# Substitutions in a nanobody against a thioredoxin domain-containing protein

The target is a thioredoxin domain-containing protein from the Parcubacteria group.

Target sequence: MTIMKIIKFTALWCADCIVMRKTWVEISETFPQLEIEEYDFDEHEDVLKNYDVKKVPLTIFLDAEGNEVLRLEGMQNKKDLMEIIEQNLK

Starting nanobody, numbered sequentially rather than by an antibody scheme: QVQLVESGGGLVQAGGSLRLSCAASRSSAVILIMGWYRQAPGKQRELVADINLFGITNYADSVKGRFTIARDNAKNTAYLQMNSLKPEDTAVYYCNAGYVSGGRGELWGQGTQVTVSS

Computed backbone of the complex, before any changes:
């Protein structure tokens, strides 16, 4: 079983989001088939409303049917995030 | 700190049912897998069932079709429904959780006695 999609919410003014950019680059390179969508907090009102986004950074994991399985608010440890992804891709 | 709170268990007649619960306290930890192991007197601890974050289950052959594991991700709680119980199911049942919180961790519950009489 695999994670079907990660949705992340960021903003240009968000210091924690900027710090996490390198983490997300490494994730994309390590898991090239993983679908990652990113939405800017200031530009996607409809998507923000659909996911009840109140603060950034926010990372949401969806299953194959599009259901929210996990919601991670705020700064995330790279090793933990990689482990969550790795354990649930296969 | 991550802690496990177990409930359920007890004495039941053969053919009866019991339901075990295991709740993981929430902090910054992400609970990846939850499940139960059991240990009967004079035997090694064995996996009974586990369930991952996405609802994928694994069962020991001896309990397939009789036991059902489920989890509520919002509550970080797993449930083991034990139906058609047999005397051979008599054991101490231990909740187990694998998690991440700045690294990998594992926790065991204190154990819950299940006794199935003939």
């Amino acid at each position: 079983m695999t994670i079907m999609k990660i949705i992340k919410f960021t903003a240009l003014w968000c210091a924690d989001c900027i710090v996490m950019r390198k983490t997300w680059v490494e994730i994309s390179e390590t898991f090239p088939q993983l679908e990652i969508e990113e939405y800017d907090f200031d530009e996607h009102e409809d998507v923000l409303k659909n996911y009840d986004v109140k603060k950034v950074p926010l990372t949401i994991f969806l299953d194959a049917e599009g259901n929210e399985v996990l919601r991670l608010e705020g700064m995330q440890n790279k090793k933990d995030l990689m482990e969550i992804i790795e354990q649930n891709l296969k | 700190q991550v802690q496990l709170v177990e409930s359920g268990g007890g004495l039941v007649q053969a053919g009866g049912s019991l339901r075990l619960s295991c709740a993981a306290s929430r902090s910054s930890a992400v609970i990846l897998i939850m499940g139960w192991y059991r240990q009967a007197p004079g035997k090694q601890r064995e996996l009974v069932a586990d369930i991952n974050l996405f609802g994928i289950t694994n069962y020991a052959d001896s309990v397939k079709g009789r036991f059902t594991i489920a989890r509520d991700n919002a509550k970080n709680t797993a449930y083991l429904q034990m139906n058609s119980l047999k005397p051979e199911d008599t054991a101490v049942y231990y909740c187990n959780a694998g998690y991440v919180s700045g690294g990998r961790g594992e926790l065991w519950g204190q154990g819950t006695q299940v006794t199935v009489s003939s």

Nothing here was measured experimentally; all structures and effects on binding are computational predictions.

1. The mutant L53H ranked lower than the starting design. Leu53, in the binder's CDR2 loop, had rested against Val69 and Leu70 on a strand of the target. With histidine there, the nanobody could not be placed reliably. A polar imidazole ring is probably a poor partner for these two aliphatic side chains.

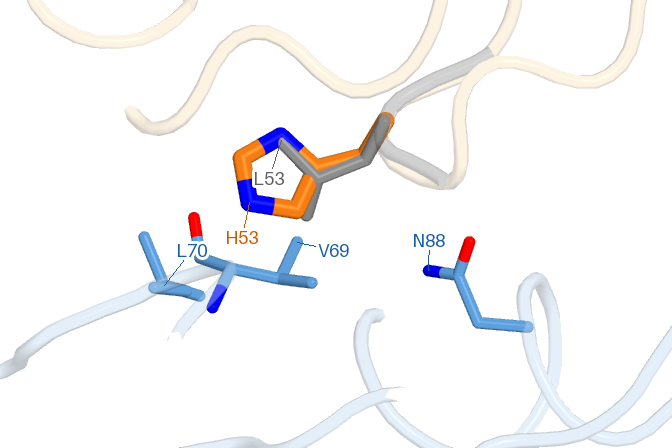
L53H overlaid on the earlier pose near target Val69, Leu70 and Asn88, with the old side chain gray, the new one orange and target residues blue. Dashes in these pictures mark polar contacts in a single prediction; only those that persist from model to model count as bonds in the text.

2. Combining L53E, F54I and G103E weakened the modelled interaction. In CDR2, Phe54 had lain against the target's Ile3, Asp63, Val69 and Asn88, while in CDR3 the backbone of Gly103 had hydrogen-bonded to target Asp80. The mutant had no dependable pose. Charge beside a hydrophobic patch, loss of the aromatic ring and repulsion from Asp80 were all plausible causes, but could not be separated.

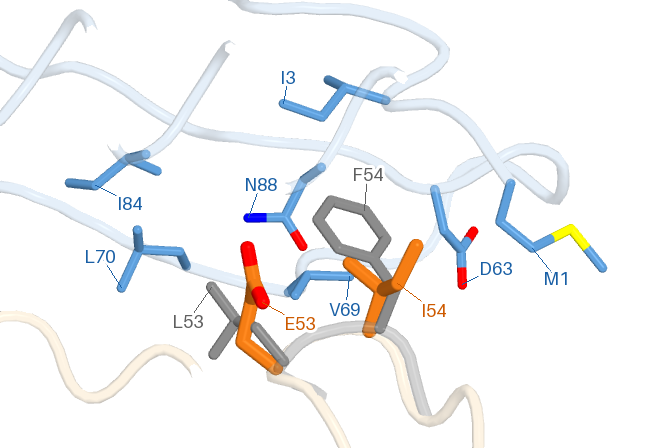
L53E and F54I overlaid on the earlier pose, with target residues including Ile3, Asp63, Val69 and Leu70.

3. The substitution R26K left the ranking about level. Neither arginine nor lysine at this CDR1 position made lasting contact with the target, and the positive charge was conserved, so little effect would be expected. The binder kept Arg26.

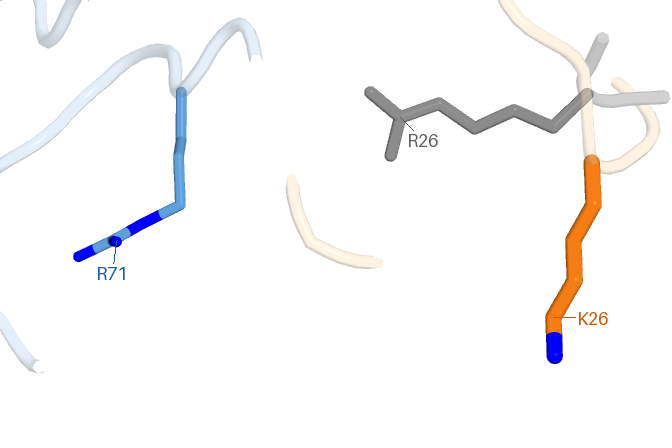
R26K with target Arg71.

4. With V30W, the design was inferior by the score. Val30 in CDR1 had sat against Leu70 and Ile84, where a strand and a helix of the target meet. Tryptophan left the binder's position uncertain. Its indole is largely hydrophobic, but was probably too bulky for the space that valine had occupied.

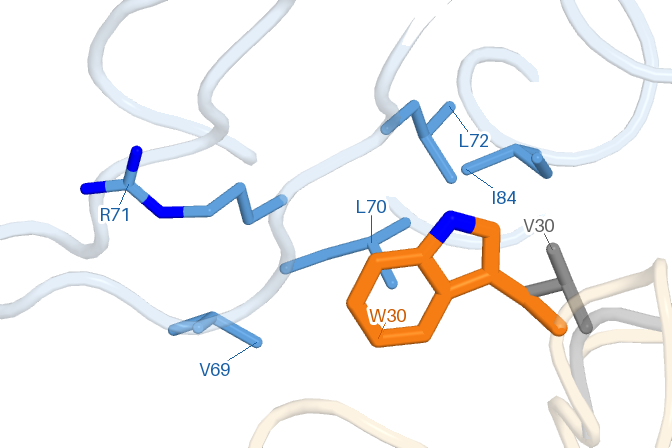
V30W overlaid on the earlier pose near target Leu70, Leu72 and Ile84.

5. The mutant carrying L32F, S101D and R104L ranked lower. Leu32 in CDR1 had contacted Ile84 and Gln87 on the target helix. In CDR3, Ser101 had only grazed target Asp80, and Arg104 had formed a salt bridge with target Glu83. No reliable arrangement emerged for the mutant. Adding a negative charge and removing a positive one near these acidic residues may have hurt, as may the larger ring at position 32.

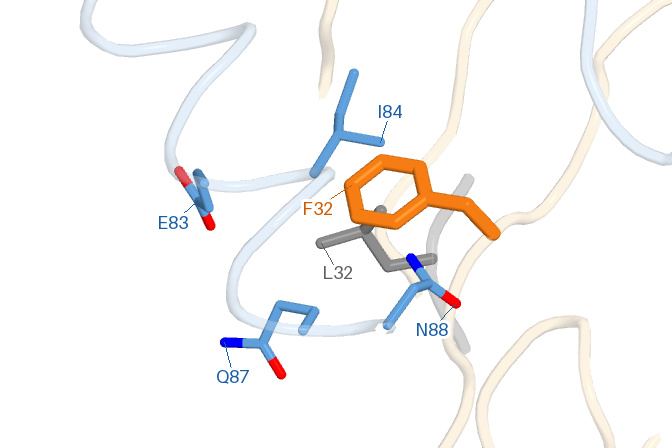
L32F with target Glu83, Ile84, Gln87 and Asn88.

6. The modelled interaction was weaker with V30T and R104V. Threonine resembles valine in shape, but brought a hydroxyl to the binder position facing the target's Leu70 and Ile84. Valine at 104 could not supply the salt bridge to target Glu83. Either change might explain why the complex was no longer well defined.

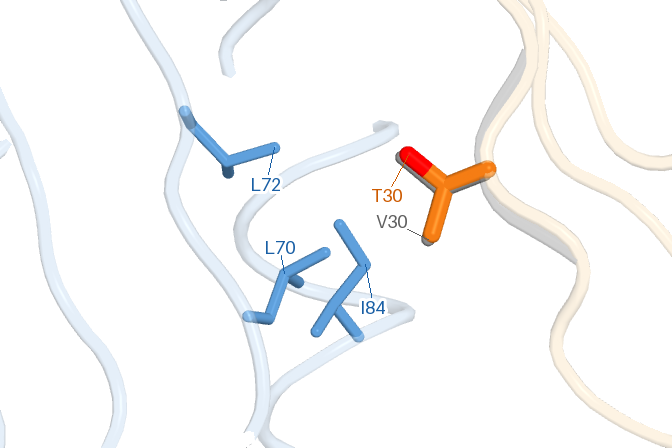
V30T overlaid on the earlier pose near target Leu70, Leu72 and Ile84.

7. Together, V30L, G103Y and R104K were inferior by the score, and the pose was doubtful. Leucine kept binder position 30 hydrophobic but moved its branch point, while lysine kept the charge at 104 with a shorter reach. Tyrosine added bulk and restricted the backbone where Gly103 had bonded to target Asp80. The result could not show whether the two conservative substitutions would be tolerated alone.

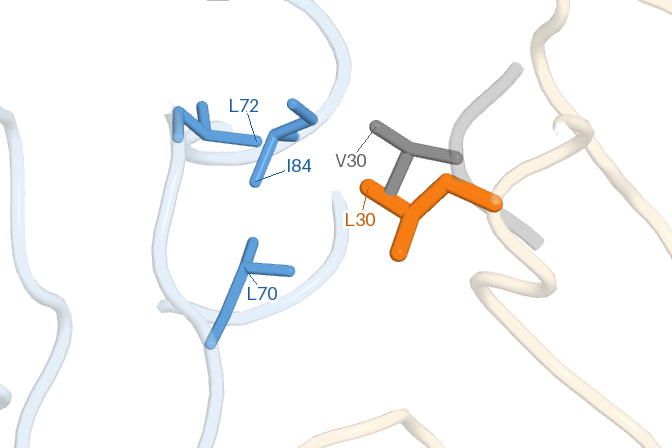
V30L with target Leu70, Leu72 and Ile84.

8. A lower rank followed L53F, V100A and G102D. In CDR3, Val100 had nestled against the target's Asp80, Glu83 and Ile84, and the backbone of Gly102 had hydrogen-bonded to Asp80. The mutant's placement was unresolved. Alanine offers less surface, aspartate could repel Asp80, and phenylalanine might fit target Val69 and Leu70 less well than leucine, so no single cause could be assigned.

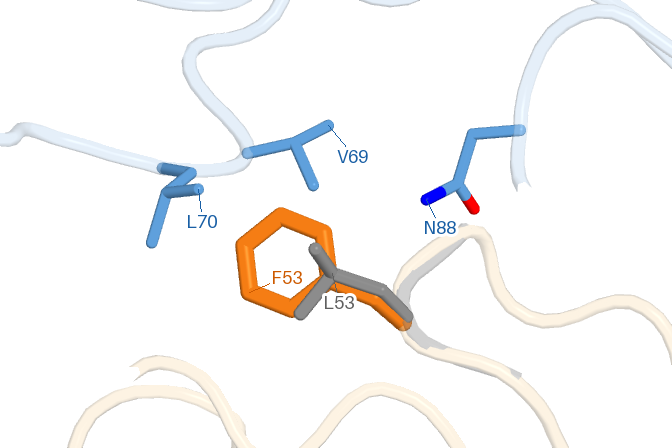
L53F overlaid on the earlier pose near target Val69, Leu70 and Asn88.

9. On its own, V100I made the modelled interaction weaker. The binder gained just one methylene group where valine had met the target's Asp80, Glu83 and Ile84, yet no trustworthy pose remained. This partly acidic stretch of helix may have had little room for a larger hydrophobic group, although the contacts did not establish that.

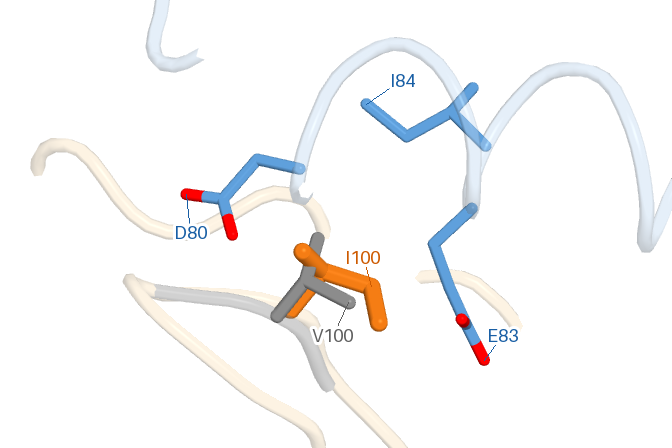
V100I with target Asp80, Glu83 and Ile84.

10. The CDR2 mutant with L53W, F54L and I56F ranked below the starting design. It enlarged the side chain facing target Val69 and Leu70, removed the neighbouring aromatic ring, and added a ring where binder Ile56 had touched target Met1. The binding geometry became uncertain. All the new residues were hydrophobic, which suggested that shape mattered as well as nonpolar character.

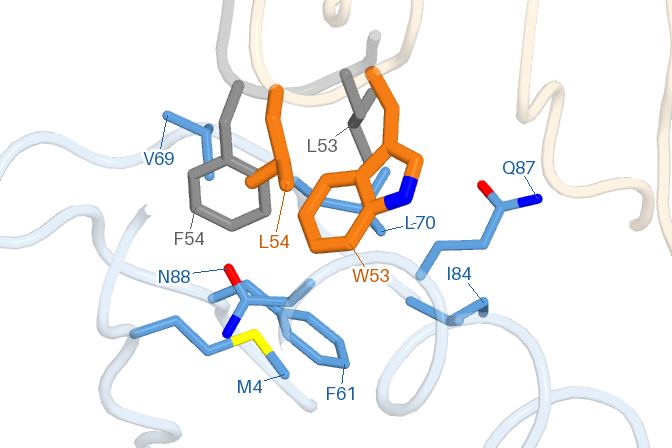
L53W and F54L with target residues including Phe61, Val69, Leu70 and Ile84.

11. The single substitution F54Y was inferior by the score. Tyrosine kept the ring that had contacted the target's Ile3, Asp63, Val69 and Asn88, but the complex could not be modelled with confidence. The hydroxyl at the ring's tip may have crowded the site or been buried without a hydrogen-bond partner.

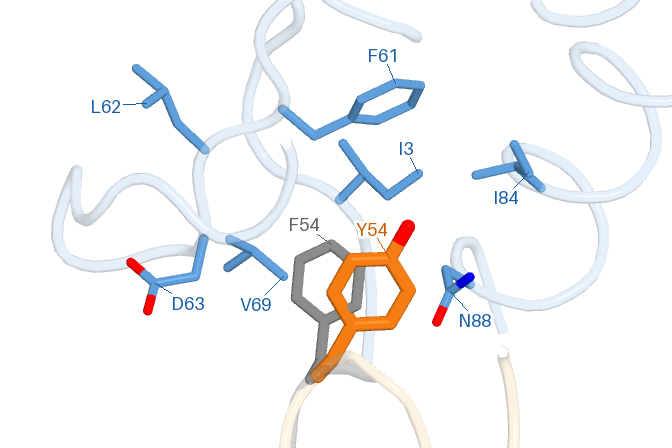
F54Y overlaid on the earlier pose, with target residues including Phe61, Asp63, Val69 and Asn88.

12. With R104I, the modelled interaction grew weaker and the pose became unreliable. Isoleucine cannot form the salt bridge that binder Arg104 had made with target Glu83. Earlier replacements of this arginine had come with other changes, so this mutant gave the clearest evidence that its long, charged side chain was useful.

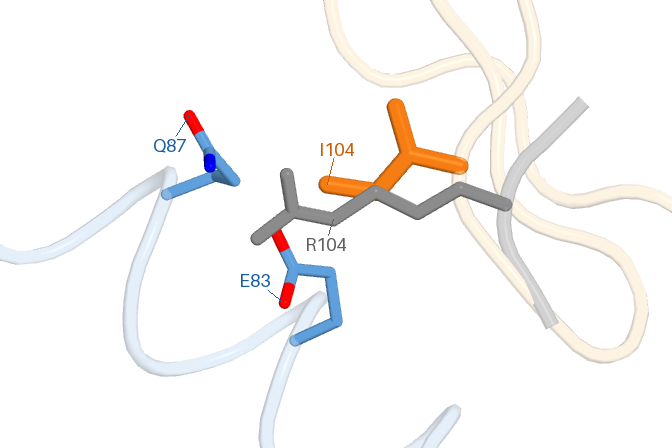
R104I with target Glu83 and Gln87.

13. The pair L53F and G103T ranked lower, with no settled placement on the target. Phenylalanine replaced the leucine lying against target Val69 and Leu70. Threonine, whose branching limits backbone freedom, replaced a glycine that had bonded to target Asp80. Either a poorer fit in CDR2 or a stiffer CDR3 could have been responsible.

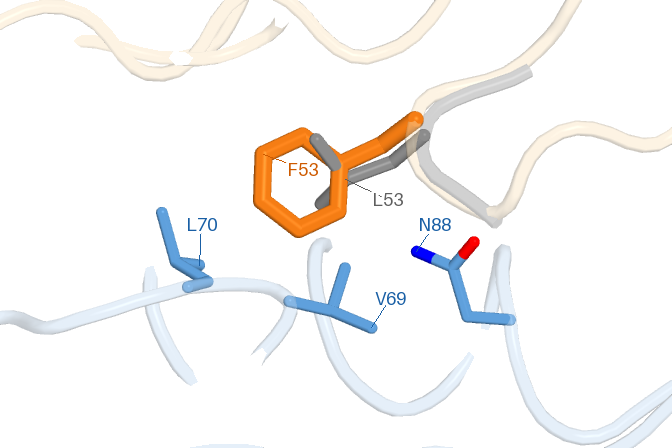
L53F overlaid on the earlier pose beside target Val69, Leu70 and Asn88.

14. The mutant N52K ranked higher and became the best design so far. Asn52 in CDR2 had only brushed target Asn88, and the longer lysine made similarly light contact with target Gln87. No new hydrogen bond or salt bridge appeared at this position, so the contacts did not explain the gain.

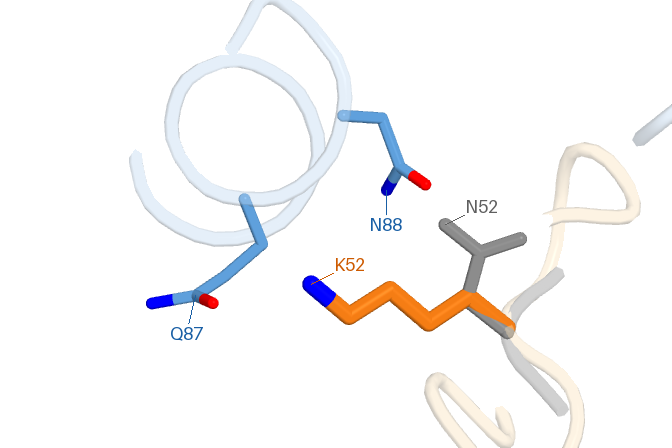
N52K with target Gln87 and Asn88.

15. Adding I33T, F54W and N58D to the Lys52 design strengthened the modelled interaction, and all three were carried forward. In CDR1, Ile33 had made no persistent contact, whereas Thr33 hydrogen-bonded to target Gln87. Binder Phe54 had by then been contacting the target's Thr2, Phe61, Asp63, Val69 and Asn88. Tryptophan gave up Thr2, kept the rest, reached Met4 and Gln87, and hydrogen-bonded to the backbone of Ile84. Its indole offers both a broad surface and an NH donor, placed differently from tyrosine's hydroxyl. Position 58 in CDR2 made no regular contact before or after. Elsewhere, the backbones of binder Leu32 and Leu53 formed hydrogen bonds to Gln87 and binder Lys52 settled against it, while binder Val100 lost touch with Ile84. This network probably contributed to the gain, but no single substitution could be credited.

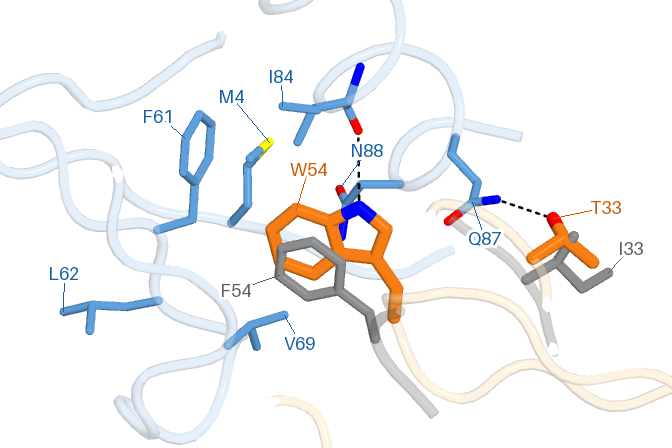
I33T and F54W with target residues including Met4, Phe61, Val69, Ile84 and Gln87.

16. The substitution T33H was inferior by the score to the best design so far, so Thr33 stayed. Histidine only skimmed target Gln87, where threonine had formed a hydrogen bond. The backbone bonds from binder Leu32 and Leu53 to Gln87 also disappeared, as did the bond from binder Trp54 to target Ile84, although binder Val100 regained contact with Ile84. A small hydroxyl side chain at 33 apparently let the surrounding network form in a way that the larger ring did not.

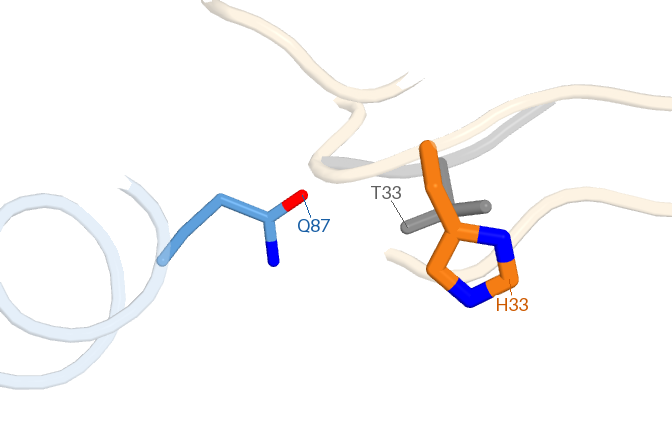
T33H with target Gln87.

17. Introduced together, V30I and V100T ranked higher than the best design so far and were kept. Binder Val30 had contacted target Leu70 and Ile84, whereas Ile30 lay against Leu72, Asp80 and Ile84. Isoleucine extends valine modestly while keeping its branch point, which may have suited this space. Binder Thr100 retained valine's contacts with Asp80 and Glu83 and added a hydrogen bond to Asp80, as a hydroxyl beside a carboxylate can. Binder Leu32 also gained contact with Glu83, and Leu53 and Trp54 with Ile84, while the backbone bond from Gly103 to Asp80 was lost. Neither substitution was tested alone.

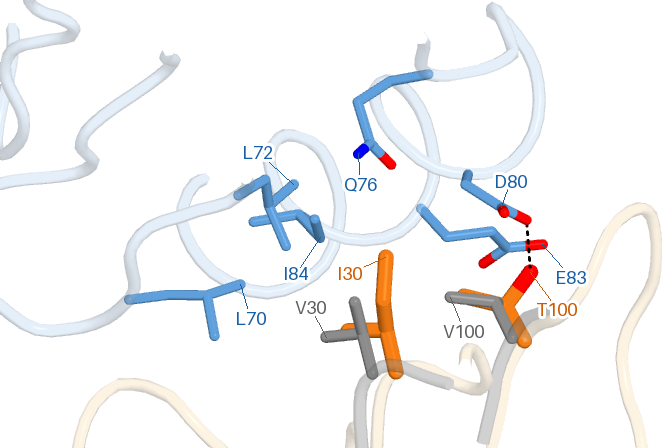
V30I and V100T with target residues including Leu72, Asp80, Glu83 and Ile84.

This last mutant was the best overall. It carried V30I, I33T, N52K, F54W, N58D and V100T and ranked far higher than the starting design, though its interface was predicted with only moderate confidence.

Final sequence: QVQLVESGGGLVQAGGSLRLSCAASRSSAIILTMGWYRQAPGKQRELVADIKLWGITDYADSVKGRFTIARDNAKNTAYLQMNSLKPEDTAVYYCNAGYTSGGRGELWGQGTQVTVSS

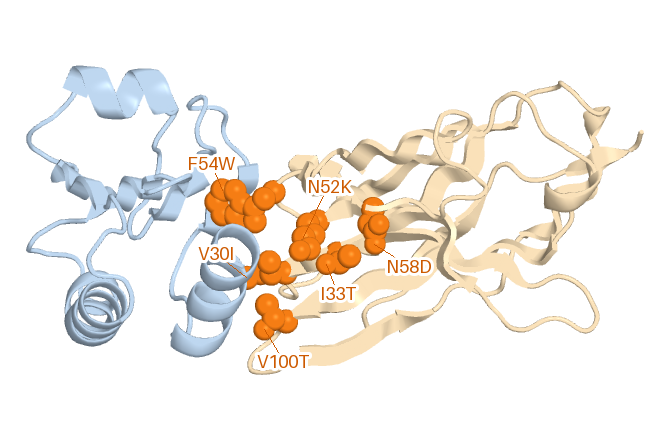
The final complex, with the target pale blue, the binder pale orange and side chains that differ from the start as orange spheres.

The predictions favored a binder that lay along the target helix from Asp80 to Asn88 and covered the nonpolar surface beside it. Binder Ile30, Leu32 and Leu53 supplied medium-sized aliphatic side chains around target Ile84, while Trp54 spread toward Met4, Phe61 and Val69 and bonded to the Ile84 backbone. Framework Asn73 added a hydrogen bond to the backbone of target Val69.

Along the helix, the predictions favored well-placed polar groups. Target Gln87 was met by the small hydroxyl side chain of Thr33 and the backbones of Leu32 and Leu53, with Lys52 alongside. Target Asp80 was met by Thr100 and the backbone of Gly102, and target Glu83 by the positive charge of Arg104.

The substitutions to avoid, each disfavored on its own, were tryptophan at 30, histidine at 33 or 53, tyrosine at 54, and isoleucine at 100 or 104. Acidic residues at 101 to 103 and replacements of Gly102 or Gly103 also appeared only in lower-ranking mutants, but always with other changes, so the predicted case against them was less certain.